Mutating a nanobody against a LigA subunit domain protein

The target was an extradiol ring-cleavage dioxygenase LigAB LigA subunit domain-containing protein from Alphaproteobacteria: MTDYWLNKLIFELQGPDGKDQWSNDRANVIARYPLLPEVKEALLQDDIGTLLPLMNPYLMRFFLLLLGHDDQQSIALLEKFQTDNDRERLNG

The starting nanobody, numbered sequentially along its chain, was: DVQLQESGGGSVQAGGSLTLSCTASGLTDNEHWFGWYRQAPGKERELIATIDESGSDMYKDSVQGRFIITRDNTGDNTKSTVTLQMNRLKPEDTAVYYCNTPEDDDDDDTWGQGTRVTVSS

Computed backbone of the complex, before any changes:
């Protein structure tokens, strides 16, 4: 189940200033939105395992790039996330 | 394979409206998300609107209240039409607009040609 305010936060970081805001002033970006406490903590800790299941799939790659992964690393992380999700469903 | 074709672009004056269409085929079910991106000259491609399988939409603030994404799954579950209604257009909305689905796994080569929108002041 996606989390609206998490996704809105990430959605609005797209653009020329967003990456700099995240790099330099993450706590203030987080404070702009009514995030659940566990989501705030995951964002502060780069806890992608907690965050990716809550994300709009369109934003997942952009988010990993915000965290400093390059395109190849982001694709690999998303493939692993999708494979682990599929394995859970098949293996029950 | 999923195939997507954008249409409806053109030239309008500021304040005008355009409706973009995206025809999707080769779908396996109605569980797909759809999205619109745009790329202005010299800028990175940006996601501006998404719609999930239930019809829940989300927008970037720069288009919130002016653009409306909708989907129509009234045909069989292998086809869908996704629409972007663009109102009160501004010169900064000038871009090539692309639709897609996030099931495409990776590759910048999966983008279509897009549909060009030019907004004159």
């Amino acid at each position: 189940m996606t989390d609206y305010w998490l996704n809105k936060l990430i959605f609005e970081l797209q653009g020329p200033d967003g990456k700099d805001q995240w790099s330099n002033d993450r706590a203030n970006v987080i404070a702009r939105y009514p995030l659940l406490p566990e989501v705030k903590e995951a964002l502060l800790q780069d806890d992608i395992g907690t965050l990716l299941p809550l994300m709009n799939p369109y934003l997942m790659r952009f988010f990993l790039l915000l965290l400093g992964h390059d395109d190849q690393q982001s694709i690999a992380l998303l493939e692993k996330f999708q494979t682990d999700n599929d394995r859970e469903r098949l293996n029950g | 394979d999923v195939q997507l074709q954008e249409s409806g672009g053109g030239s309008v004056q500021a304040g005008g409206s355009l409706t973009l269409s995206c025809t999707a085929s080769g779908l396996t079910d109605n569980e797909h998300w759809f999205g619109w991106y745009r790329q202005a000259p010299g800028k990175e491609r940006e996601l501006i609107a998404t719609i999930d399988e239930s019809g829940s939409d989300m927008y970037k603030d720069s288009v919130q209240g002016r653009f409306i994404i909708t989907r129509d799954n009234t045909g069989d579950n292998t086809k869908s039409t996704v629409t972007l209604q663009m109102n009160r257009l501004k010169p900064e909305d000038t871009a090539v607009y692309y639709c897609n689905t996030p099931e495409d796994d990776d590759d910048d080569d999966t983008w279509g040609q897009g549909t060009r929108v030019t907004v004159s002041s």

All structures and binding effects described here came from computation, not measurement.

Trial 1. D106T, placed in the starting design as the first template, seemed inconsequential for predicted binding. This CDR3 aspartate only grazed target R61, and threonine added just a brush with target I75. The template was unchanged.

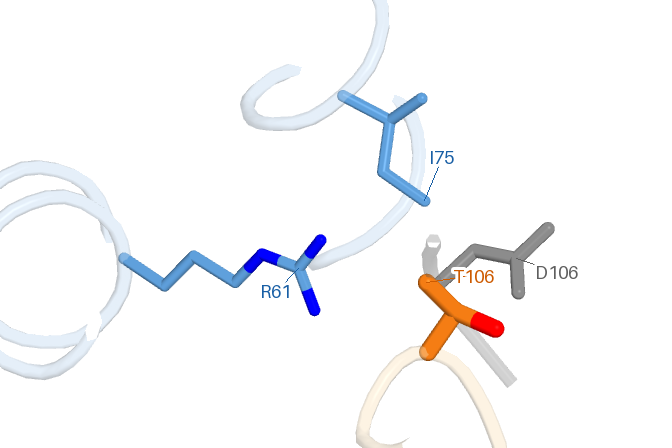
D106T with target R61 and I75, showing the old side chain in gray, the new one in orange and target residues in blue. Only one of the repeated predictions is pictured each time, with dashes for its possible hydrogen bonds; the text follows the consensus of the predictions, so the two can differ.

Trial 2. With P102I in CDR3, predicted affinity climbed. Like proline, isoleucine lay against target P57 and Y58, but its backbone also hydrogen-bonded to Y58, as did that of binder W33. Replacing proline frees a backbone NH and relaxes the loop's geometry, which may have helped. This design became the template.

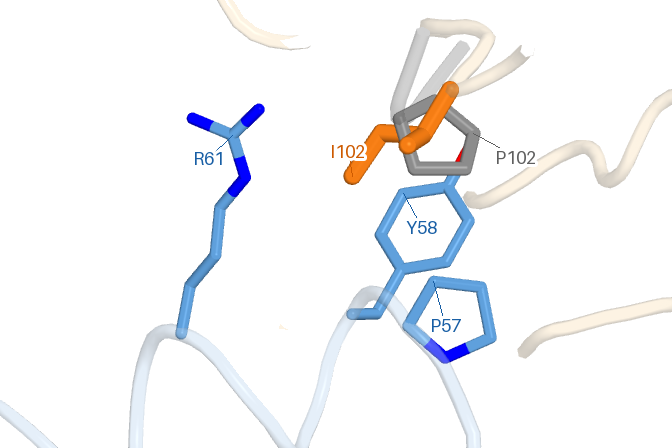
P102I with target P57, Y58 and R61.

Trial 3. The G35I variant was predicted to be a much weaker binder than the template. The CDR1 glycine had made a backbone hydrogen bond to target Y58, and with isoleucine the complex could not be modelled reliably. A branched side chain probably took up room that the tyrosine needed.

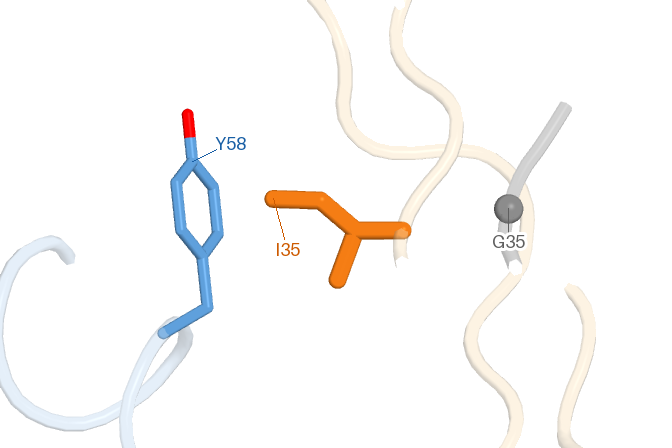
G35I with target Y58.

Trial 4. Computed binding after D106E was about the same. The faint touch on target R61 disappeared, while binder M58 picked up target K8. Position 106 again appeared peripheral, and the mutation was not kept.

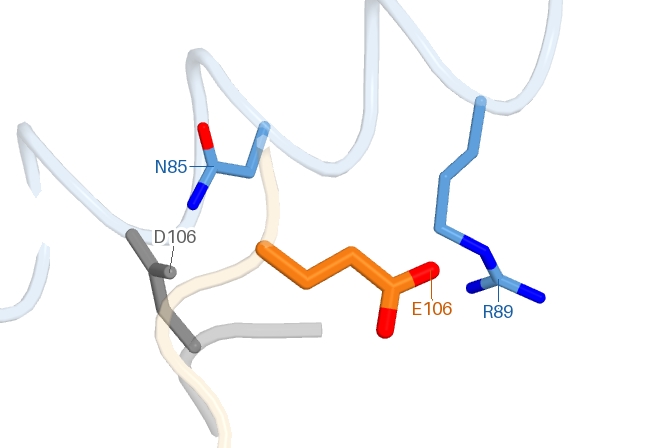
D106E with target N85 and R89, the old binder laid onto the new pose.

Trial 5. D107F in CDR3 appeared favorable to predicted binding. Aspartate had found no lasting partner, whereas phenylalanine nestled against target M60, L78 and Q82 and made a backbone hydrogen bond to target R61. Binder M58 reached target K8 too, but that had brought no benefit in trial 4, so covering a largely nonpolar patch was the likelier explanation. F107 joined the template.

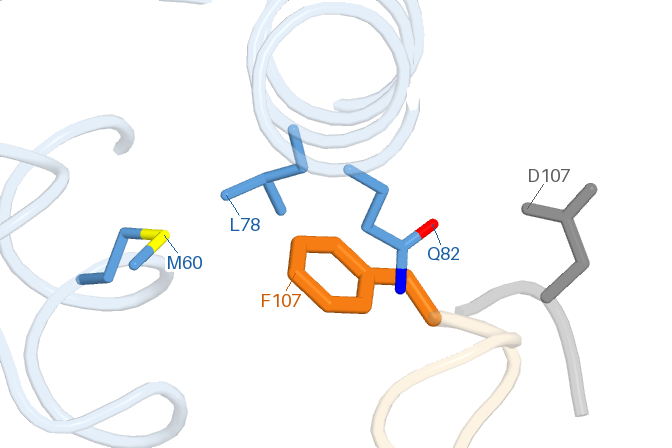
D107F with target M60, L78 and Q82, the old binder laid onto the new pose.

Trial 6. When Y59W, N100F and I102F were made together, modelled affinity fell steeply. Binder W59, in CDR2, kept the backbone bond to target K8, and F102 still met target P57 and Y58. However, F100 in CDR3 lost the asparagine's hydrogen bonding to target Y58, and binder W33 and G35 lost their backbone bonds to it. Disruption around that tyrosine was a plausible cause, though no mutation was isolated.

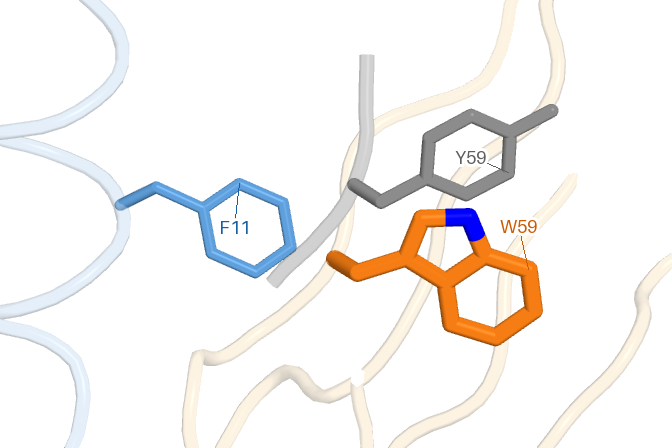
Y59W with target F11.

Trial 7. Set against the template, the F34M variant was a weaker binder in the prediction. Either side chain at this CDR1 position only skimmed target Y58, so the contacts did not explain the loss. Position 34 usually points into a nanobody's core, where phenylalanine may have supported its neighbors.

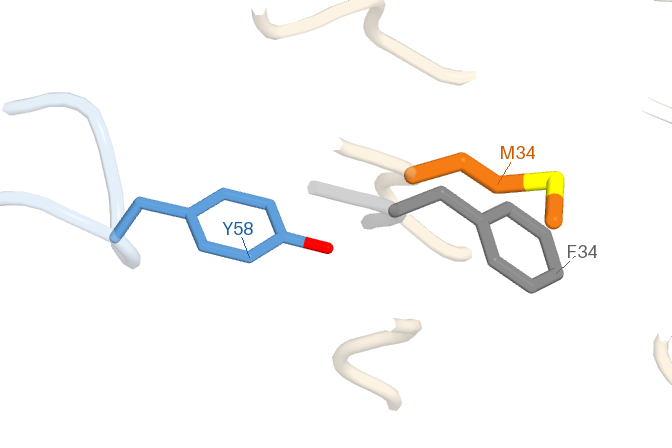
F34M with target Y58.

Trial 8. Predicted binding after D105G was essentially unchanged. Aspartate and glycine both made only glancing contact with target Q82, suggesting that this CDR3 side chain contributed little. The template kept D105.

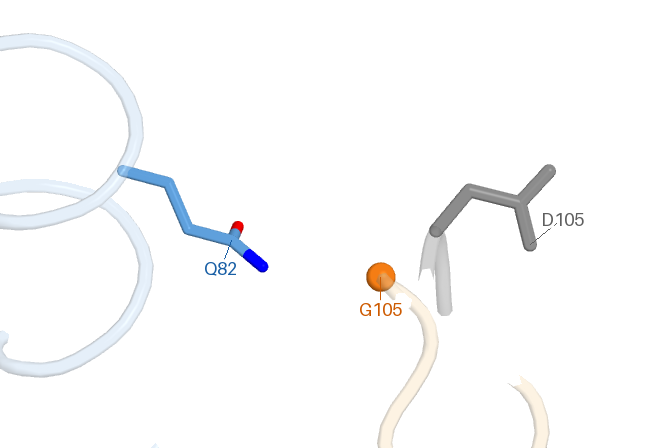
D105G with target Q82.

Trial 9. The CDR3 combination of N100D, I102K and D109S seemed unfavorable to computed binding. D100 and K102 preserved their predecessors' contacts around target Y58, while S109 gave up a salt bridge to target R61 that binder D108 took over. The backbone bond to target Y58 from binder W33 vanished, and one from binder T101 appeared. Placing charges beside an aromatic ring may have been costly, but the effects could not be separated.

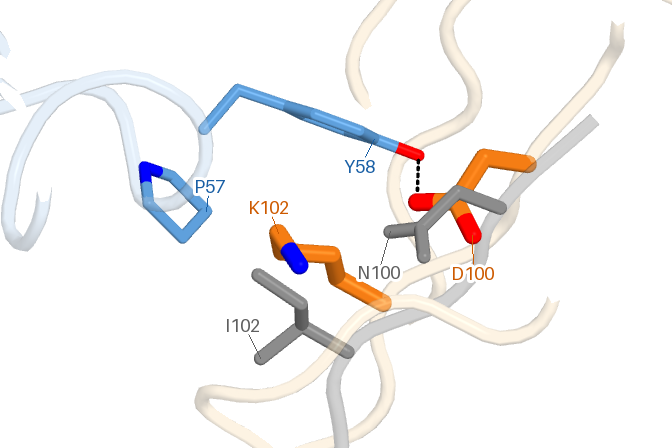
I102K and N100D with target P57 and Y58.

Trial 10. With W33Y, M58E and D104E, predicted affinity was preserved. In CDR1, Y33 lost tryptophan's reach to target T2 and its backbone bond to target Y58. In CDR2, binder E58 traded methionine's contacts with target Y4, K8 and F11 for hydrogen bonds to target N7 and N56. In CDR3, E104 settled against target P57. Gains and losses may have cancelled, and none of these mutations was carried forward.

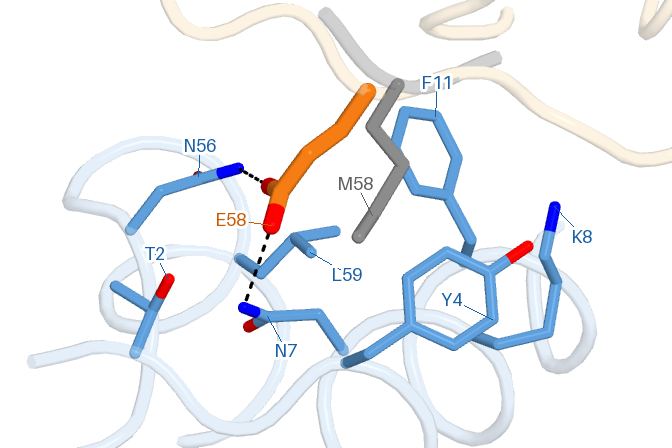
M58E with target T2, Y4, N7, K8, F11, N56 and L59.

Trial 11. The variant carrying G35D, T50I and D106T was expected to bind far more weakly than the template. D35 hydrogen-bonded to target N56 but lost glycine's backbone bond to target Y58. In CDR2, I50 touched target F11 and N56 without threonine's hydrogen bond, and binder W33 and N100 lost backbone bonds to target Y58. Since D106T had been neutral alone, suspicion fell on positions 35 and 50.

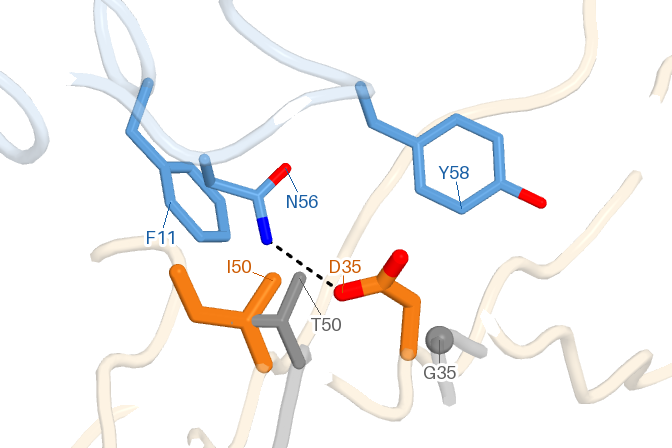
T50I and G35D with target F11, N56 and Y58.

Trial 12. Modelled binding after D106T, D108K and D109M was stronger. M109 exchanged a salt bridge with target R61 for close contact with both R61 and target Y58, and binder F107 now leaned on R61 as well. T106 and K108 stayed at the fringe. Methionine's flexible, nonpolar chain may have suited the ring and the arginine's aliphatic stem, although reduced negative charge on CDR3 could also have mattered. All three mutations entered the template.

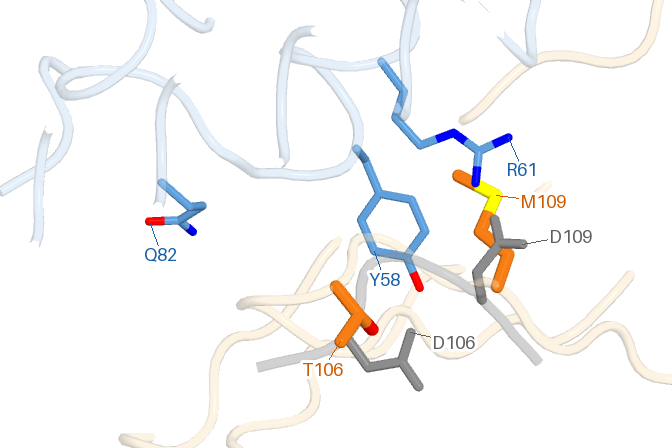
D109M and D106T with target Y58, R61 and Q82.

Trial 13. F34L, D104N and F107R together appeared highly unfavorable to predicted binding. L34 and N104 remained marginal to the interface. R107 still reached target M60 and L78 but lost phenylalanine's contacts with target P57, R61 and Q82. A charged group probably fitted this patch poorly, though trial 7 suggested that replacing binder F34 could have contributed.

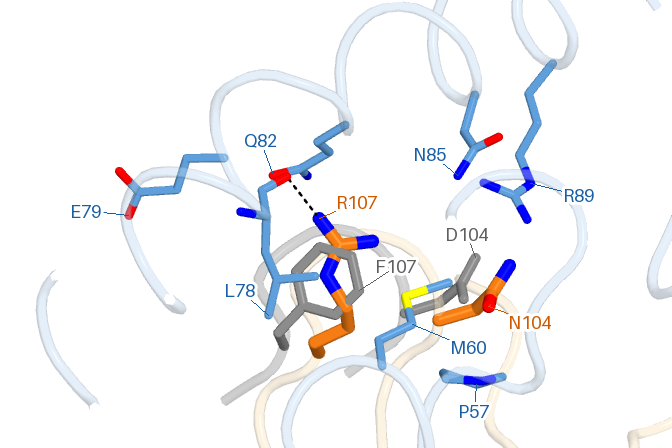
F107R and D104N with target P57, M60, L78, E79, Q82, N85 and R89.

Trial 14. With N100H alone, computed affinity dropped sharply. Histidine retained asparagine's hydrogen bonding and contact with target Y58, while binder M109 lost touch with that tyrosine and binder M58 with target K8. These shifts hardly explained so large a loss, but the bulkier ring may have crowded the site.

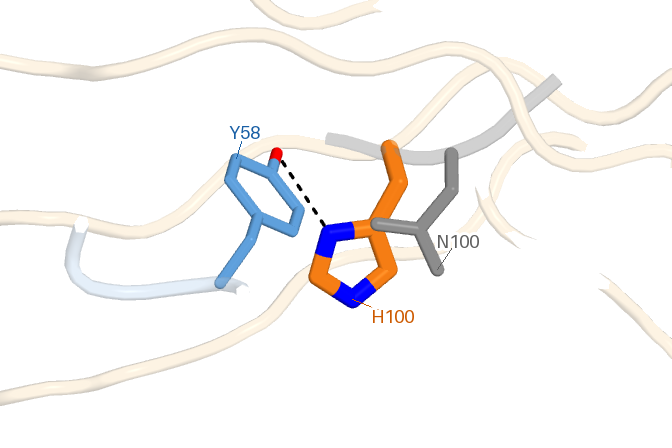
N100H with target Y58.

Trial 15. The W33Y, K108E and M109E variant was a much poorer binder than the template in the model. Y33 kept tryptophan's contacts, and E108 lay clear of the target. E109 restored a salt bridge to target R61 but lost methionine's contact with target Y58, and binder F107 lost its backbone bond to R61. Read with trial 12, this suggested that acidic residues at 108 and 109 suited the site poorly, even with an arginine nearby.

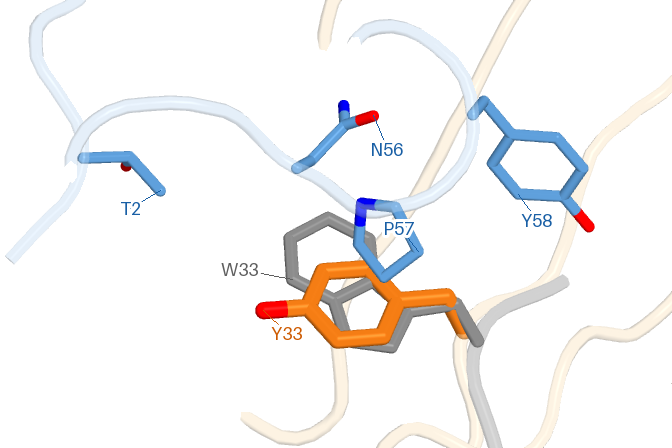
W33Y with target T2, N56, P57 and Y58.

Trial 16. Predicted binding after G35S, D104P and F107S was weaker. S35 touched and hydrogen-bonded to target Y58 in place of glycine's backbone bond, and P104 stayed peripheral. S107 kept the backbone bond to target R61 but none of the ring's nonpolar contacts. Uncovering that patch was a likely cost, although the other mutations might have shared the blame.

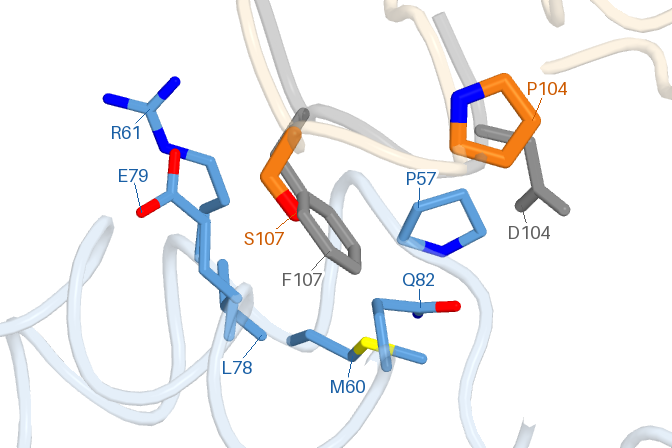
F107S and D104P with target P57, M60, R61, L78, E79 and Q82.

Trial 17. M58F, T101V and K108H, placed in the template, seemed very unfavorable to modelled binding. Binder F58 met the same target residues as methionine had: Y4, N7, K8 and F11. In CDR3, V101 still only grazed target Y58, and H108 lost a faint contact with target R61. The contacts offered no clear reason for so large a decline.

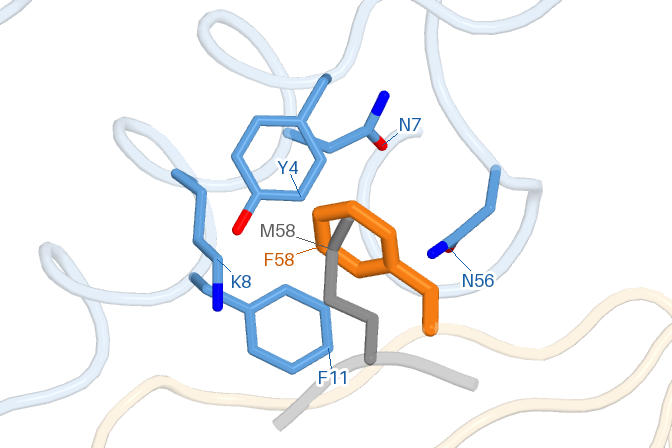
M58F with target Y4, N7, K8, F11 and N56.

The best design overall was the template from trial 12, carrying P102I, D106T, D107F, D108K and D109M. Its interface was modelled with confidence, and it was predicted to bind far better than the starting nanobody.

Its sequence was: DVQLQESGGGSVQAGGSLTLSCTASGLTDNEHWFGWYRQAPGKERELIATIDESGSDMYKDSVQGRFIITRDNTGDNTKSTVTLQMNRLKPEDTAVYYCNTIEDDTFKMTWGQGTRVTVSS

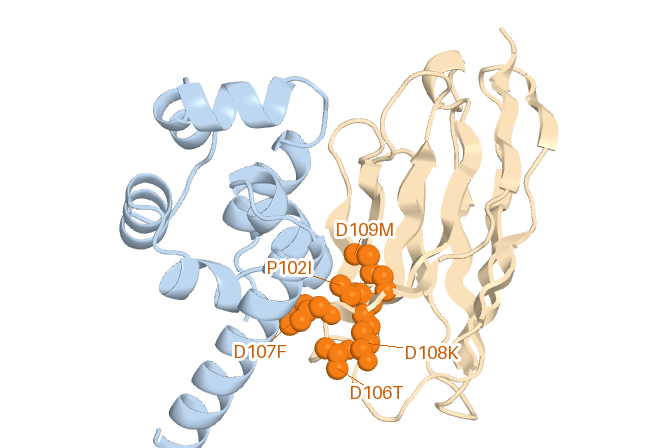
The final complex, with the target in pale blue, the binder in pale orange and side chains that differ from the start as orange spheres.

Above all, the predictions favored a close fit around target Y58, supplied by binder W33, G35, Y37, L47, T50, N100, I102 and M109. They preferred glycine at 35, asparagine at 100 and isoleucine at 102, with threonine at 50 hydrogen-bonding to target N56. Beside this site, they favored phenylalanine at binder 107 over target M60 and L78, and, as part of a combined change, methionine at 109 against target Y58 and R61.

The target's N-terminal helix was held by binder L47, M58, Y59, K60 and D61, through nonpolar contact with target F11 and salt bridges to target K8 and E12. Binder positions 105 and 106 tolerated the changes tried. The predictions argued against added bulk at 35 or 100 and against replacing F34. Less directly, they also disfavored polar or charged residues at 107 and acidic ones at 108 and 109.